Changes to an antibody Fv against an NlpC/P60 domain-containing protein

The target, an NlpC/P60 domain-containing protein from unclassified Caudoviricetes: MISWHRGYNCASWAVDRLNYLHGLDIKVTNGSEWQASFIPFMRKLFRPVDRPVDGCLVVMKGLDGTMHLGVYEDYMVRHNYKAHGGAGSLIASDLGTIRAEFDKRIRFYVVN

The starting heavy (HC) and light (LC) chains, each numbered sequentially: VH: EVQLQQSGAELARPGASVKLSCKASGYTFTYYAIQWVKQRPGQGLEWIGAISPNSGTTRYIQNFKGKATLTADKSSSTAYMQLSSLASEDSAVYYCARSGDEDESTSMAYWGQGTSVTVSS VL: DIVMTQSPASLSMAIGEKVTIRCITSTDIENWLNWYQQKPGEPPKLLISEAKTLAPGVPSRFSSSGYGTDFVFTIENMLSEDVADYYCLQFFDYPETFGGGTKLEIK

Computed backbone of the complex, before any changes:
């Protein structure tokens, strides 16, 4: 079972899934600096789209300044998510739930 | 129809506090962040911060940390901004705003009418 | 924070002329940029979202282009009702930040 923890978070899961689905070799640093290591890959390998498609990257931005990653599959966002005060887990959330949690600050990206 | 109705003009003395309100209607209040913007007379727009009514999470631009406090009351669909330790530079019009509808994925599309705050000695 | 450099700060144009306003960002913000119009005594009005999409009811003489760090806002055939202040806004990251504004006047 894959679940959220300090060494394996939302980015760890999403990157592993994207590498598997698209044959990529994205690598990110663990811990708080993972966003800085991911952004160059995002800008190089992906482009934004208005509507999600299966296998696309979902970027979710919280007011607390965090970036959260998931992958869109079968009308759901699959992500390794840790709720406030809860244990993290790999879950699938519909877009309505995601939009409410992240205040409509979500974007979809496809491989170039 | 989405509406943001802001509270009336405030006149305050230096050092006081005021609490501005922004009442939302025409949509599900907890689904959208409320953002706050300052505009001094004849000056540009300044983003102050935002609050998620769903989680209570706030974000402020550095200049307003300690100056502004954002809260939201789900039961009345009302967002609030308290300005503390008022000084003359806090005299401005303050706007609340909401992001666009789900399929627009944009920022501040719906705006309140603004609340004027005047700090006089 | 992402710095927005908007130019010019003021602009005087004759009716029928083309208006051009630029917004330069300190970092790559993709297309996460809005343009706003503000007339005296009114709140800002969203004209263009995501650097290219006209808001409902906005005339086609308004347009925008750009991606990354360099954005351009255009009014073809200026009308007297276009006299206003104009602002760009990035919403790529929090905190969101405005450009300094452009005051548009009739020559």
């Amino acid at each position: 079972m894959i679940s959220w923890h300090r060494g394996y978070n939302c980015a760890s899961w999403a990157v592993d899934r994207l590498n598997y689905l698209h044959g990529l070799d994205i690598k990110v640093t663990n811990g708080s600096e993972w966003q800085a290591s991911f952004i160059p890959f995002m800008r190089k390998l992906f482009r934004p789209v208005d509507r999600p498609v299966d296998g696309c990257l979902v970027v979710m931005k919280g007011l607390d300044g965090t970036m959260h990653l998931g992958v869109y599959e079968d009308y759901m966002v699959r992500h390794n998510y840790k709720a406030h005060g809860g244990a993290g887990s790999l879950i699938a959330s519909d877009l309505g739930t995601i939009r409410a949690e992240f205040d409509k600050r979500i974007r979809f990206y496809v491989v170039n | 129809e989405v509406q943001l109705q802001q509270s009336g003009a405030e006149l305050a003395r230096p050092g006081a506090s005021v609490k501005l309100s922004c009442k939302a209607s025409g949509y599900t209040f907890t689904y959208y962040a409320i953002q706050w913007v300052k505009q001094r007379p004849g000056q540009g727009l300044e983003w102050i911060g935002a609050i998620s009514p769903n989680s209570g999470t706030t974000r402020y631009i550095q200049n307003f940390k300690g100056k502004a406090t954002l809260t939201a009351d789900k039961s009345s669909s009302t967002a609030y901004m308290q300005l503390s330790s008022l000084a003359s530079e806090d005299s401005a019009v303050y706007y609340c705003a909401r992001s666009g509808d789900e399929d627009e994925s944009t920022s501040m599309a719906y705006w309140g009418q603004g609340t004027s705050v005047t700090v006089s000695s | 924070d992402i710095v927005m450099t908007q130019s010019p700060a003021s602009l005087s144009m004759a009716i029928g002329e083309k208006v051009t306003i630029r917004c330069i960002t300190s970092t790559d913000i993709e297309n996460w940029l809005n343009w706003y119009q503000q007339k005296p005594g009114e709140p800002p009005k969203l004209l263009i979202s995501e650097a290219k999409t006209l808001a409902p009811g906005v005339p086609s003489r308004f347009s925008s282009s750009g991606y990354g760090t360099d954005f351009v806002f255009t009014i073809e055939n200026m009308l007297s009702e276009d006299v206003a202040d104009y602002y760009c806004l990035q919403f790529f990251d929090y905190p969101e930040t405005f450009g300094g504004g452009t005051k548009l006047e009739i020559k």

All structures and binding outcomes here are model predictions, not measurements.

Step 1 is LC E30D, in CDR-L1, where Glu30 lies against target Tyr109 and hydrogen-bonds to it. The predicted effect on binding is unfavorable. No reliable pose emerges, but Asp keeps the charge and is one carbon shorter, so reach may matter.

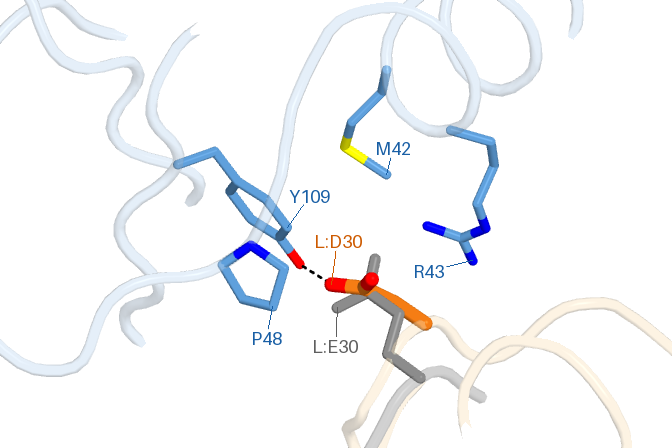
LC E30D near target Arg43 and Tyr109, with the old side chain gray, the new one orange and target residues blue. Each close-up shows one of several predicted models, with close polar atoms joined by dashes; the text goes by what most predictions agree on, which may be fewer bonds.

Step 2 is LC D28E/E96F. Asp28 in CDR-L1 makes a salt bridge and a backbone hydrogen bond with target Arg43, while Glu96 in CDR-L3 pairs with target Arg105. The variant likely ranks below the working design, and its placement is uncertain. Lengthening one acid and removing the other could each disturb an ion pair.

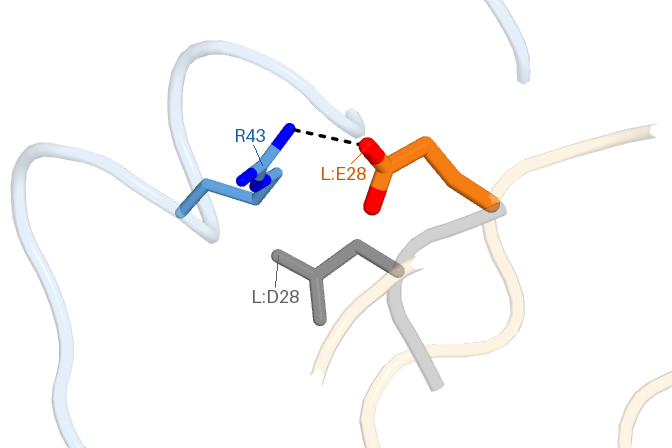
LC D28E beside target Arg43.

Step 3 is HC T57Q, in CDR-H2, where Thr57 rests against target Leu63 and Asp64. The binder is predicted to hold the target less firmly. There is no dependable pose, though a longer side chain may fit poorly beside this loop.

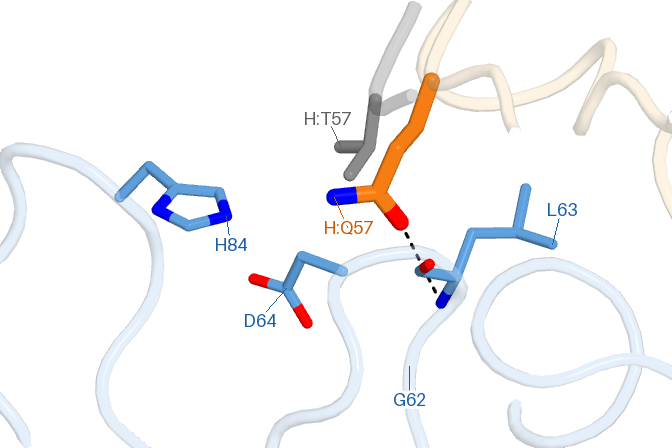
HC T57Q with target Leu63 and Asp64.

Step 4, LC E30N, replaces the Glu touching target Tyr109 with an amide. Predicted binding is worse than for the working design, again without a clear pose. Asn and Asp are both shorter than Glu, which supports the idea that reach matters.

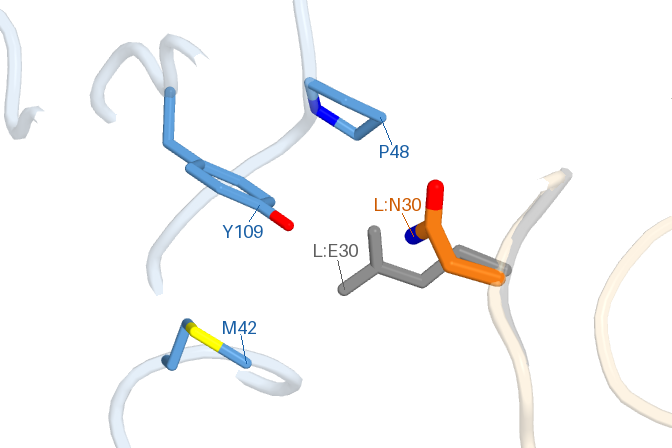
LC E30N, overlaid on the earlier pose, near target Tyr109.

Step 5 is LC Y94I, in CDR-L3. Tyr94 contacts target Gly62, Leu63 and Arg105, and hydrogen-bonds to that arginine. Carrying Ile, the binder is expected to bind worse. Its contacts are unresolved, but Ile offers neither a flat ring nor a hydroxyl.

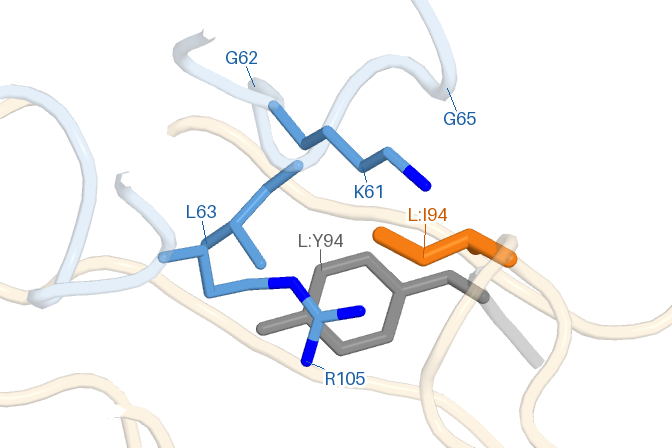
LC Y94I among target Gly62, Leu63 and Arg105.

Step 6 is HC S52Y/S105D. Ser52 in CDR-H2 hydrogen-bonds to target Asp103, and Ser105 in CDR-H3 only grazes target Ile106 and Arg107. With both changes, binding would probably improve, and they enter the working design.

HC Tyr52 lies against target Leu63, Asp103 and Lys104 and hydrogen-bonds to the Arg105 backbone. HC Asp105 forms a salt bridge with target Arg99, touches Arg105 and hydrogen-bonds to the Ile106 backbone. HC Ser55 now bonds to target Asp103 and the LC gains contacts, while HC Tyr32 and Ala33 lose theirs. A broader side chain and an acid among basic residues are both plausible gains, and their shares cannot be separated.

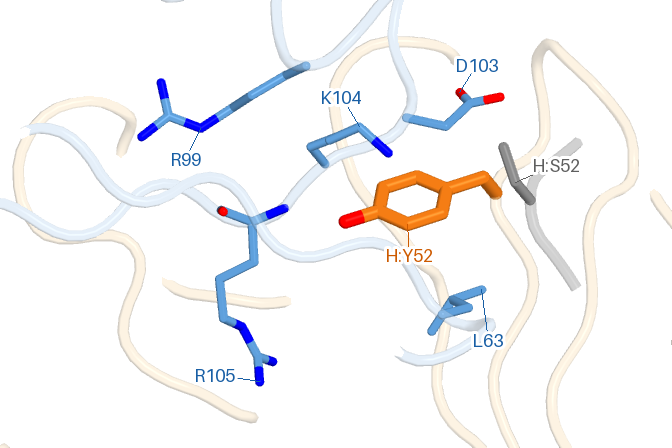
HC S52Y with target Leu63, Asp103, Lys104 and Arg105.

Step 7 is HC A50Y, in CDR-H2, where Ala50 just brushes target Leu63. The computed effect is strongly unfavorable. The model settles on no pose, perhaps because there is too little room for a ring.

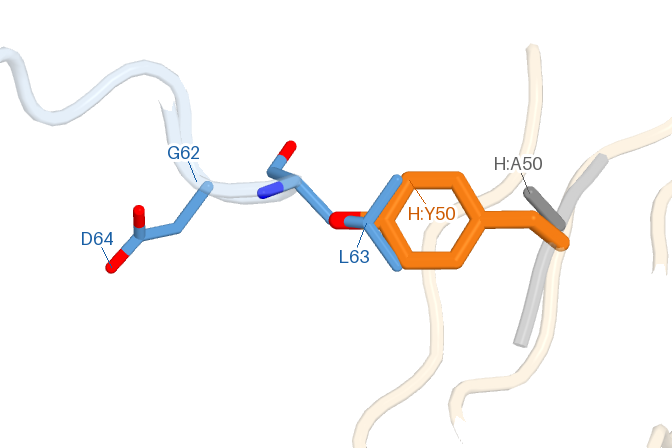
HC A50Y, overlaid on the earlier pose, beside target Leu63.

Step 8 is HC D103V. This CDR-H3 Asp forms a salt bridge with target Arg51. The variant likely ranks far below the working design and cannot be placed with confidence. Val cannot make the ion pair, and its branching may also alter the loop.

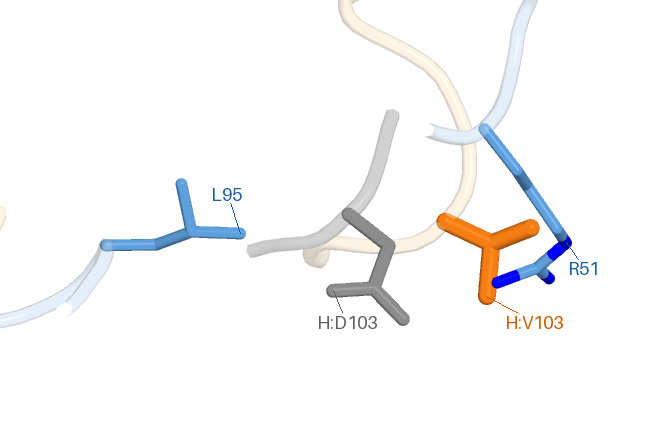
HC D103V, overlaid on the earlier pose, with target Arg51 and Leu95.

Step 9 joins HC Y52F with LC E30Y. HC Tyr52 touches target Leu63, Asp103 and Lys104 and bonds to the Arg105 backbone, and LC Glu30 bonds to target Tyr109. The predicted hold is much weaker, with no trustworthy pose. Losing the HC hydroxyl, replacing the LC acid with a bulky ring, or both could be responsible.

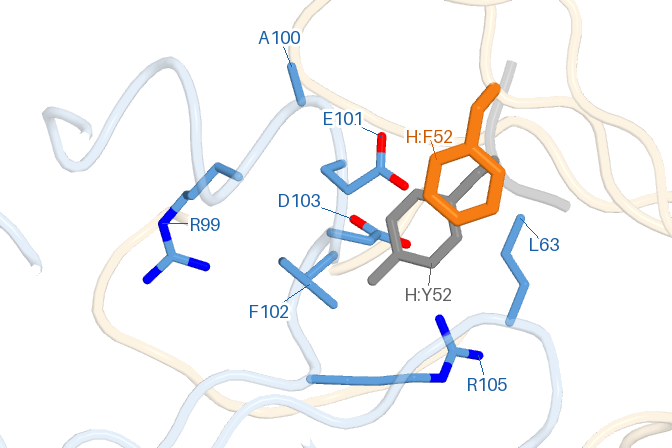
HC Y52F near target Leu63, Asp103 and Arg105.

Step 10 is LC E50K, in CDR-L2, where Glu50 sits close to the like-charged target Asp50. Predicted binding is better, and the change is kept. LC Lys50 forms a salt bridge with that Asp. Turning repulsion into attraction probably outweighs the loss of the hydrogen bond from HC Asp105 to the target Ile106 backbone.

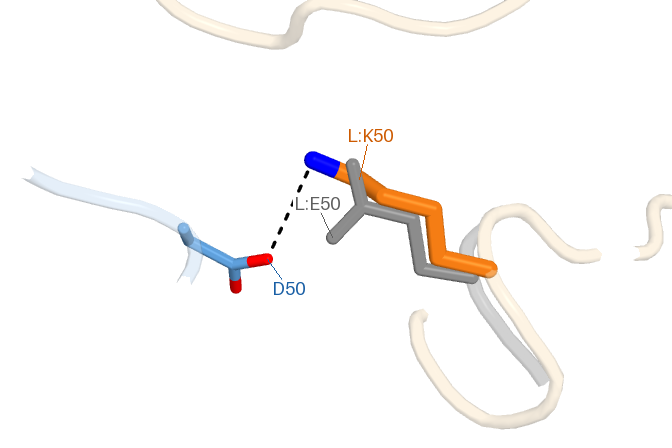
LC E50K facing target Asp50.

Step 11 joins HC T57M with LC D93Q. HC Thr57 now lightly touches target Leu63 and Asp103, and LC Asp93 in CDR-L3 pairs with target Lys61. The variant is expected to bind far worse, and its pose is unclear. Met is long, like the Gln tried there earlier, but the removal of the LC charge could equally be the cause.

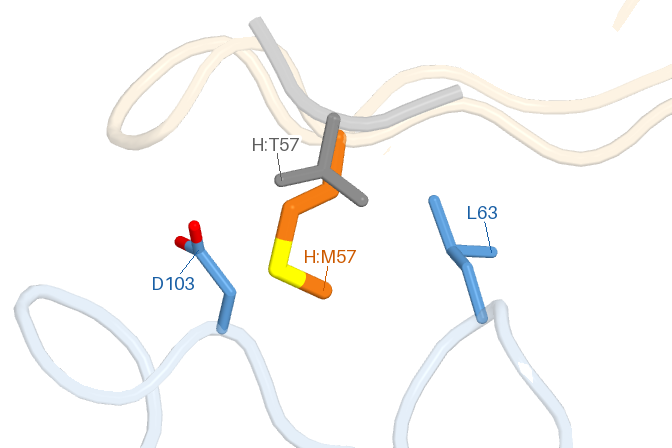
HC T57M, overlaid on the earlier pose, with target Leu63 and Asp103.

Step 12 is HC E104T, in CDR-H3, where Glu104 has no lasting contact with the target. Binding would probably improve, and the working design takes the change. HC Thr104 sits against target Asp50 and Phe108. Its neighbor HC Asp103 gains contact with target Pro52, Leu95 and Phe108, while HC Glu102 stops leaning on target Arg99. A small neutral residue may let the loop settle where an acid would be repelled by target Asp50.

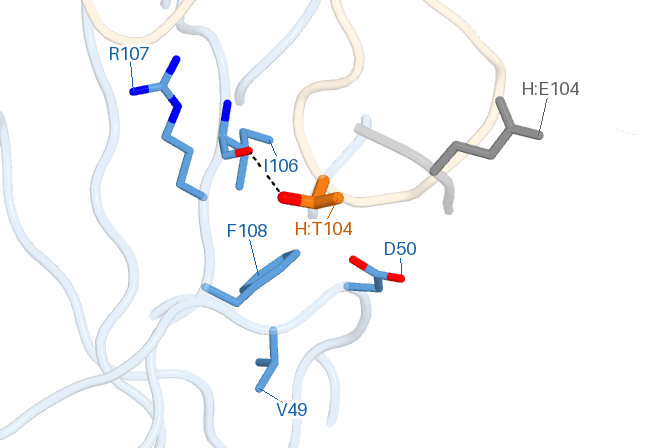
HC E104T, with the old binder overlaid on the new pose, near target Asp50 and Phe108.

Step 13 is HC D105L. By now HC Asp105 makes its salt bridge with target Arg105 and a backbone-to-backbone hydrogen bond with Ile106. The predicted effect is strongly unfavorable. The Leu touches target Arg99, Lys104, Ile106 and Phe108, but the pose shifts, and HC Tyr52 and Ser55 lose their hydrogen bonds. New contacts, including some from HC Tyr31 and Ala33, apparently cannot replace a charge that helps position the binder.

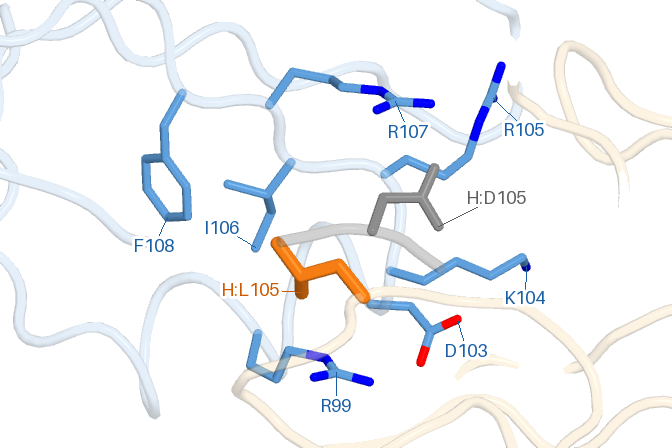
HC D105L among target Arg99, Arg105, Ile106 and Phe108.

Step 14 is LC Y94T, replacing the Tyr that touches target Leu63 and hydrogen-bonds to Arg105. The variant likely ranks far below the working design. The Thr bonds to the target Leu63 backbone but no longer reaches Arg105. HC Asp103 loses its contacts with target Pro52, Leu95 and Phe108, although HC Glu102 again rests on Arg99. A hydroxyl seems insufficient without the ring that carries it outward.

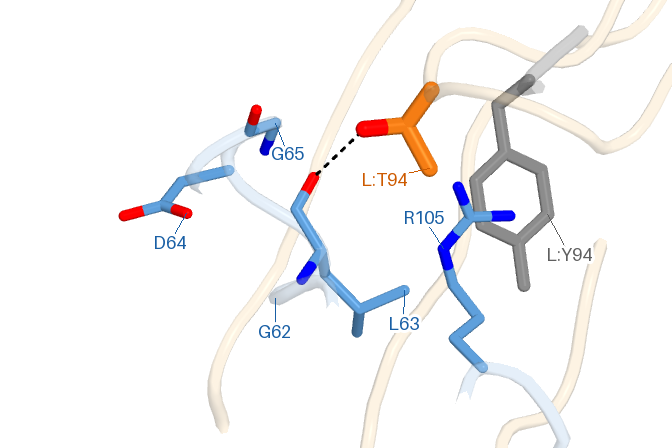
LC Y94T with target Leu63 and Arg105.

Step 15 is HC S99R, in CDR-H3, where Ser99 makes no consistent target contact. The binder is predicted to hold about as firmly, and the working design keeps Ser. The new Arg lies near the target's own Arg99, and HC Glu102, HC Asp103 and LC Lys50 each lose a contact. These contacts do not explain the level outcome.

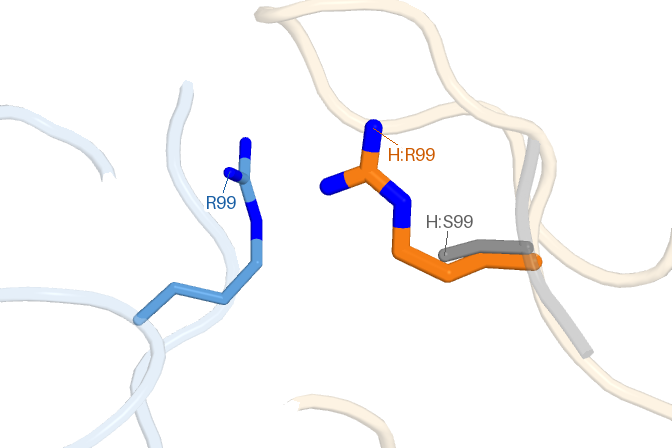
HC S99R near target Arg99.

Step 16 joins HC D105S with LC E30D. HC Asp105 engages target Arg105 and Ile106, and LC Glu30 engages target Tyr109. Predicted binding is far worse, with no reliable pose. The LC change is already unfavorable alone, so the cost of restoring Ser is uncertain, though it removes the same charge that Leu does.

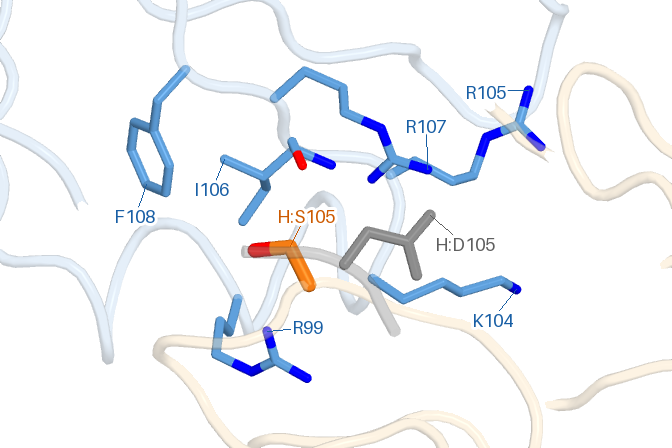
HC D105S with target Arg99, Arg105 and Ile106.

Step 17 is LC Y94D, again replacing the Tyr against target Leu63 and Arg105. Carrying Asp, the binder is expected to bind far worse, and its placement is unresolved. Ile, Thr and Asp all fall short, which suggests that the size and reach of Tyr matter even when an acid is offered to the arginine.

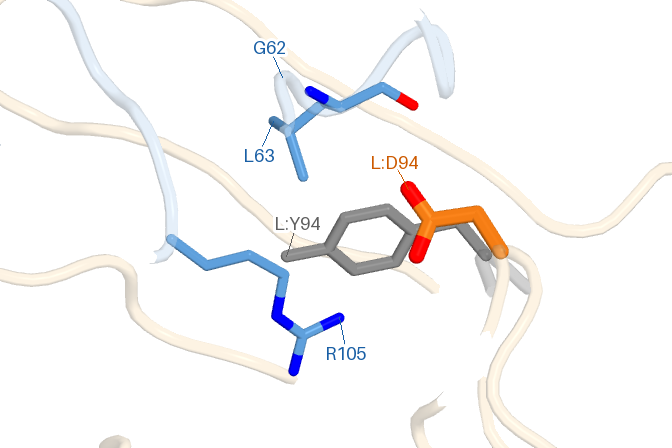
LC Y94D, overlaid on the earlier pose, near target Leu63 and Arg105.

The best design carries HC S52Y/E104T/S105D and LC E50K. It is predicted to bind far better than the start, with a confidently modelled interface.

Its sequences: VH: EVQLQQSGAELARPGASVKLSCKASGYTFTYYAIQWVKQRPGQGLEWIGAIYPNSGTTRYIQNFKGKATLTADKSSSTAYMQLSSLASEDSAVYYCARSGDEDTDTSMAYWGQGTSVTVSS VL: DIVMTQSPASLSMAIGEKVTIRCITSTDIENWLNWYQQKPGEPPKLLISKAKTLAPGVPSRFSSSGYGTDFVFTIENMLSEDVADYYCLQFFDYPETFGGGTKLEIK

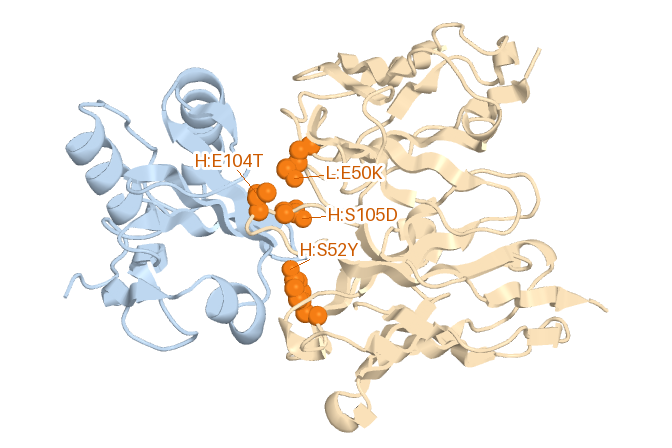
The final complex, with the target pale blue, the binder pale orange and the changed side chains as orange spheres.

The predictions favor acids facing the target's basic residues: HC Asp105 and LC Glu96 at Arg105, LC Asp93 at Lys61, and LC Asp28 at Arg43. Of these, only HC Asp105 is tested by a single change. They also favor tyrosines at LC 94 and HC 52, which each touch target Leu63 and hydrogen-bond to Arg105, with the clearer evidence at LC 94. Target Tyr109 is best served by the full length of LC Glu30.

Around target Asp50, the predictions favor Lys at LC 50 and a small neutral Thr at HC 104, next to a retained HC Asp103. They disfavor acids facing that Asp, larger side chains at HC 50 and 57 beside the target Leu63 loop, and hydrophobic replacements for the acids at HC 103 and 105.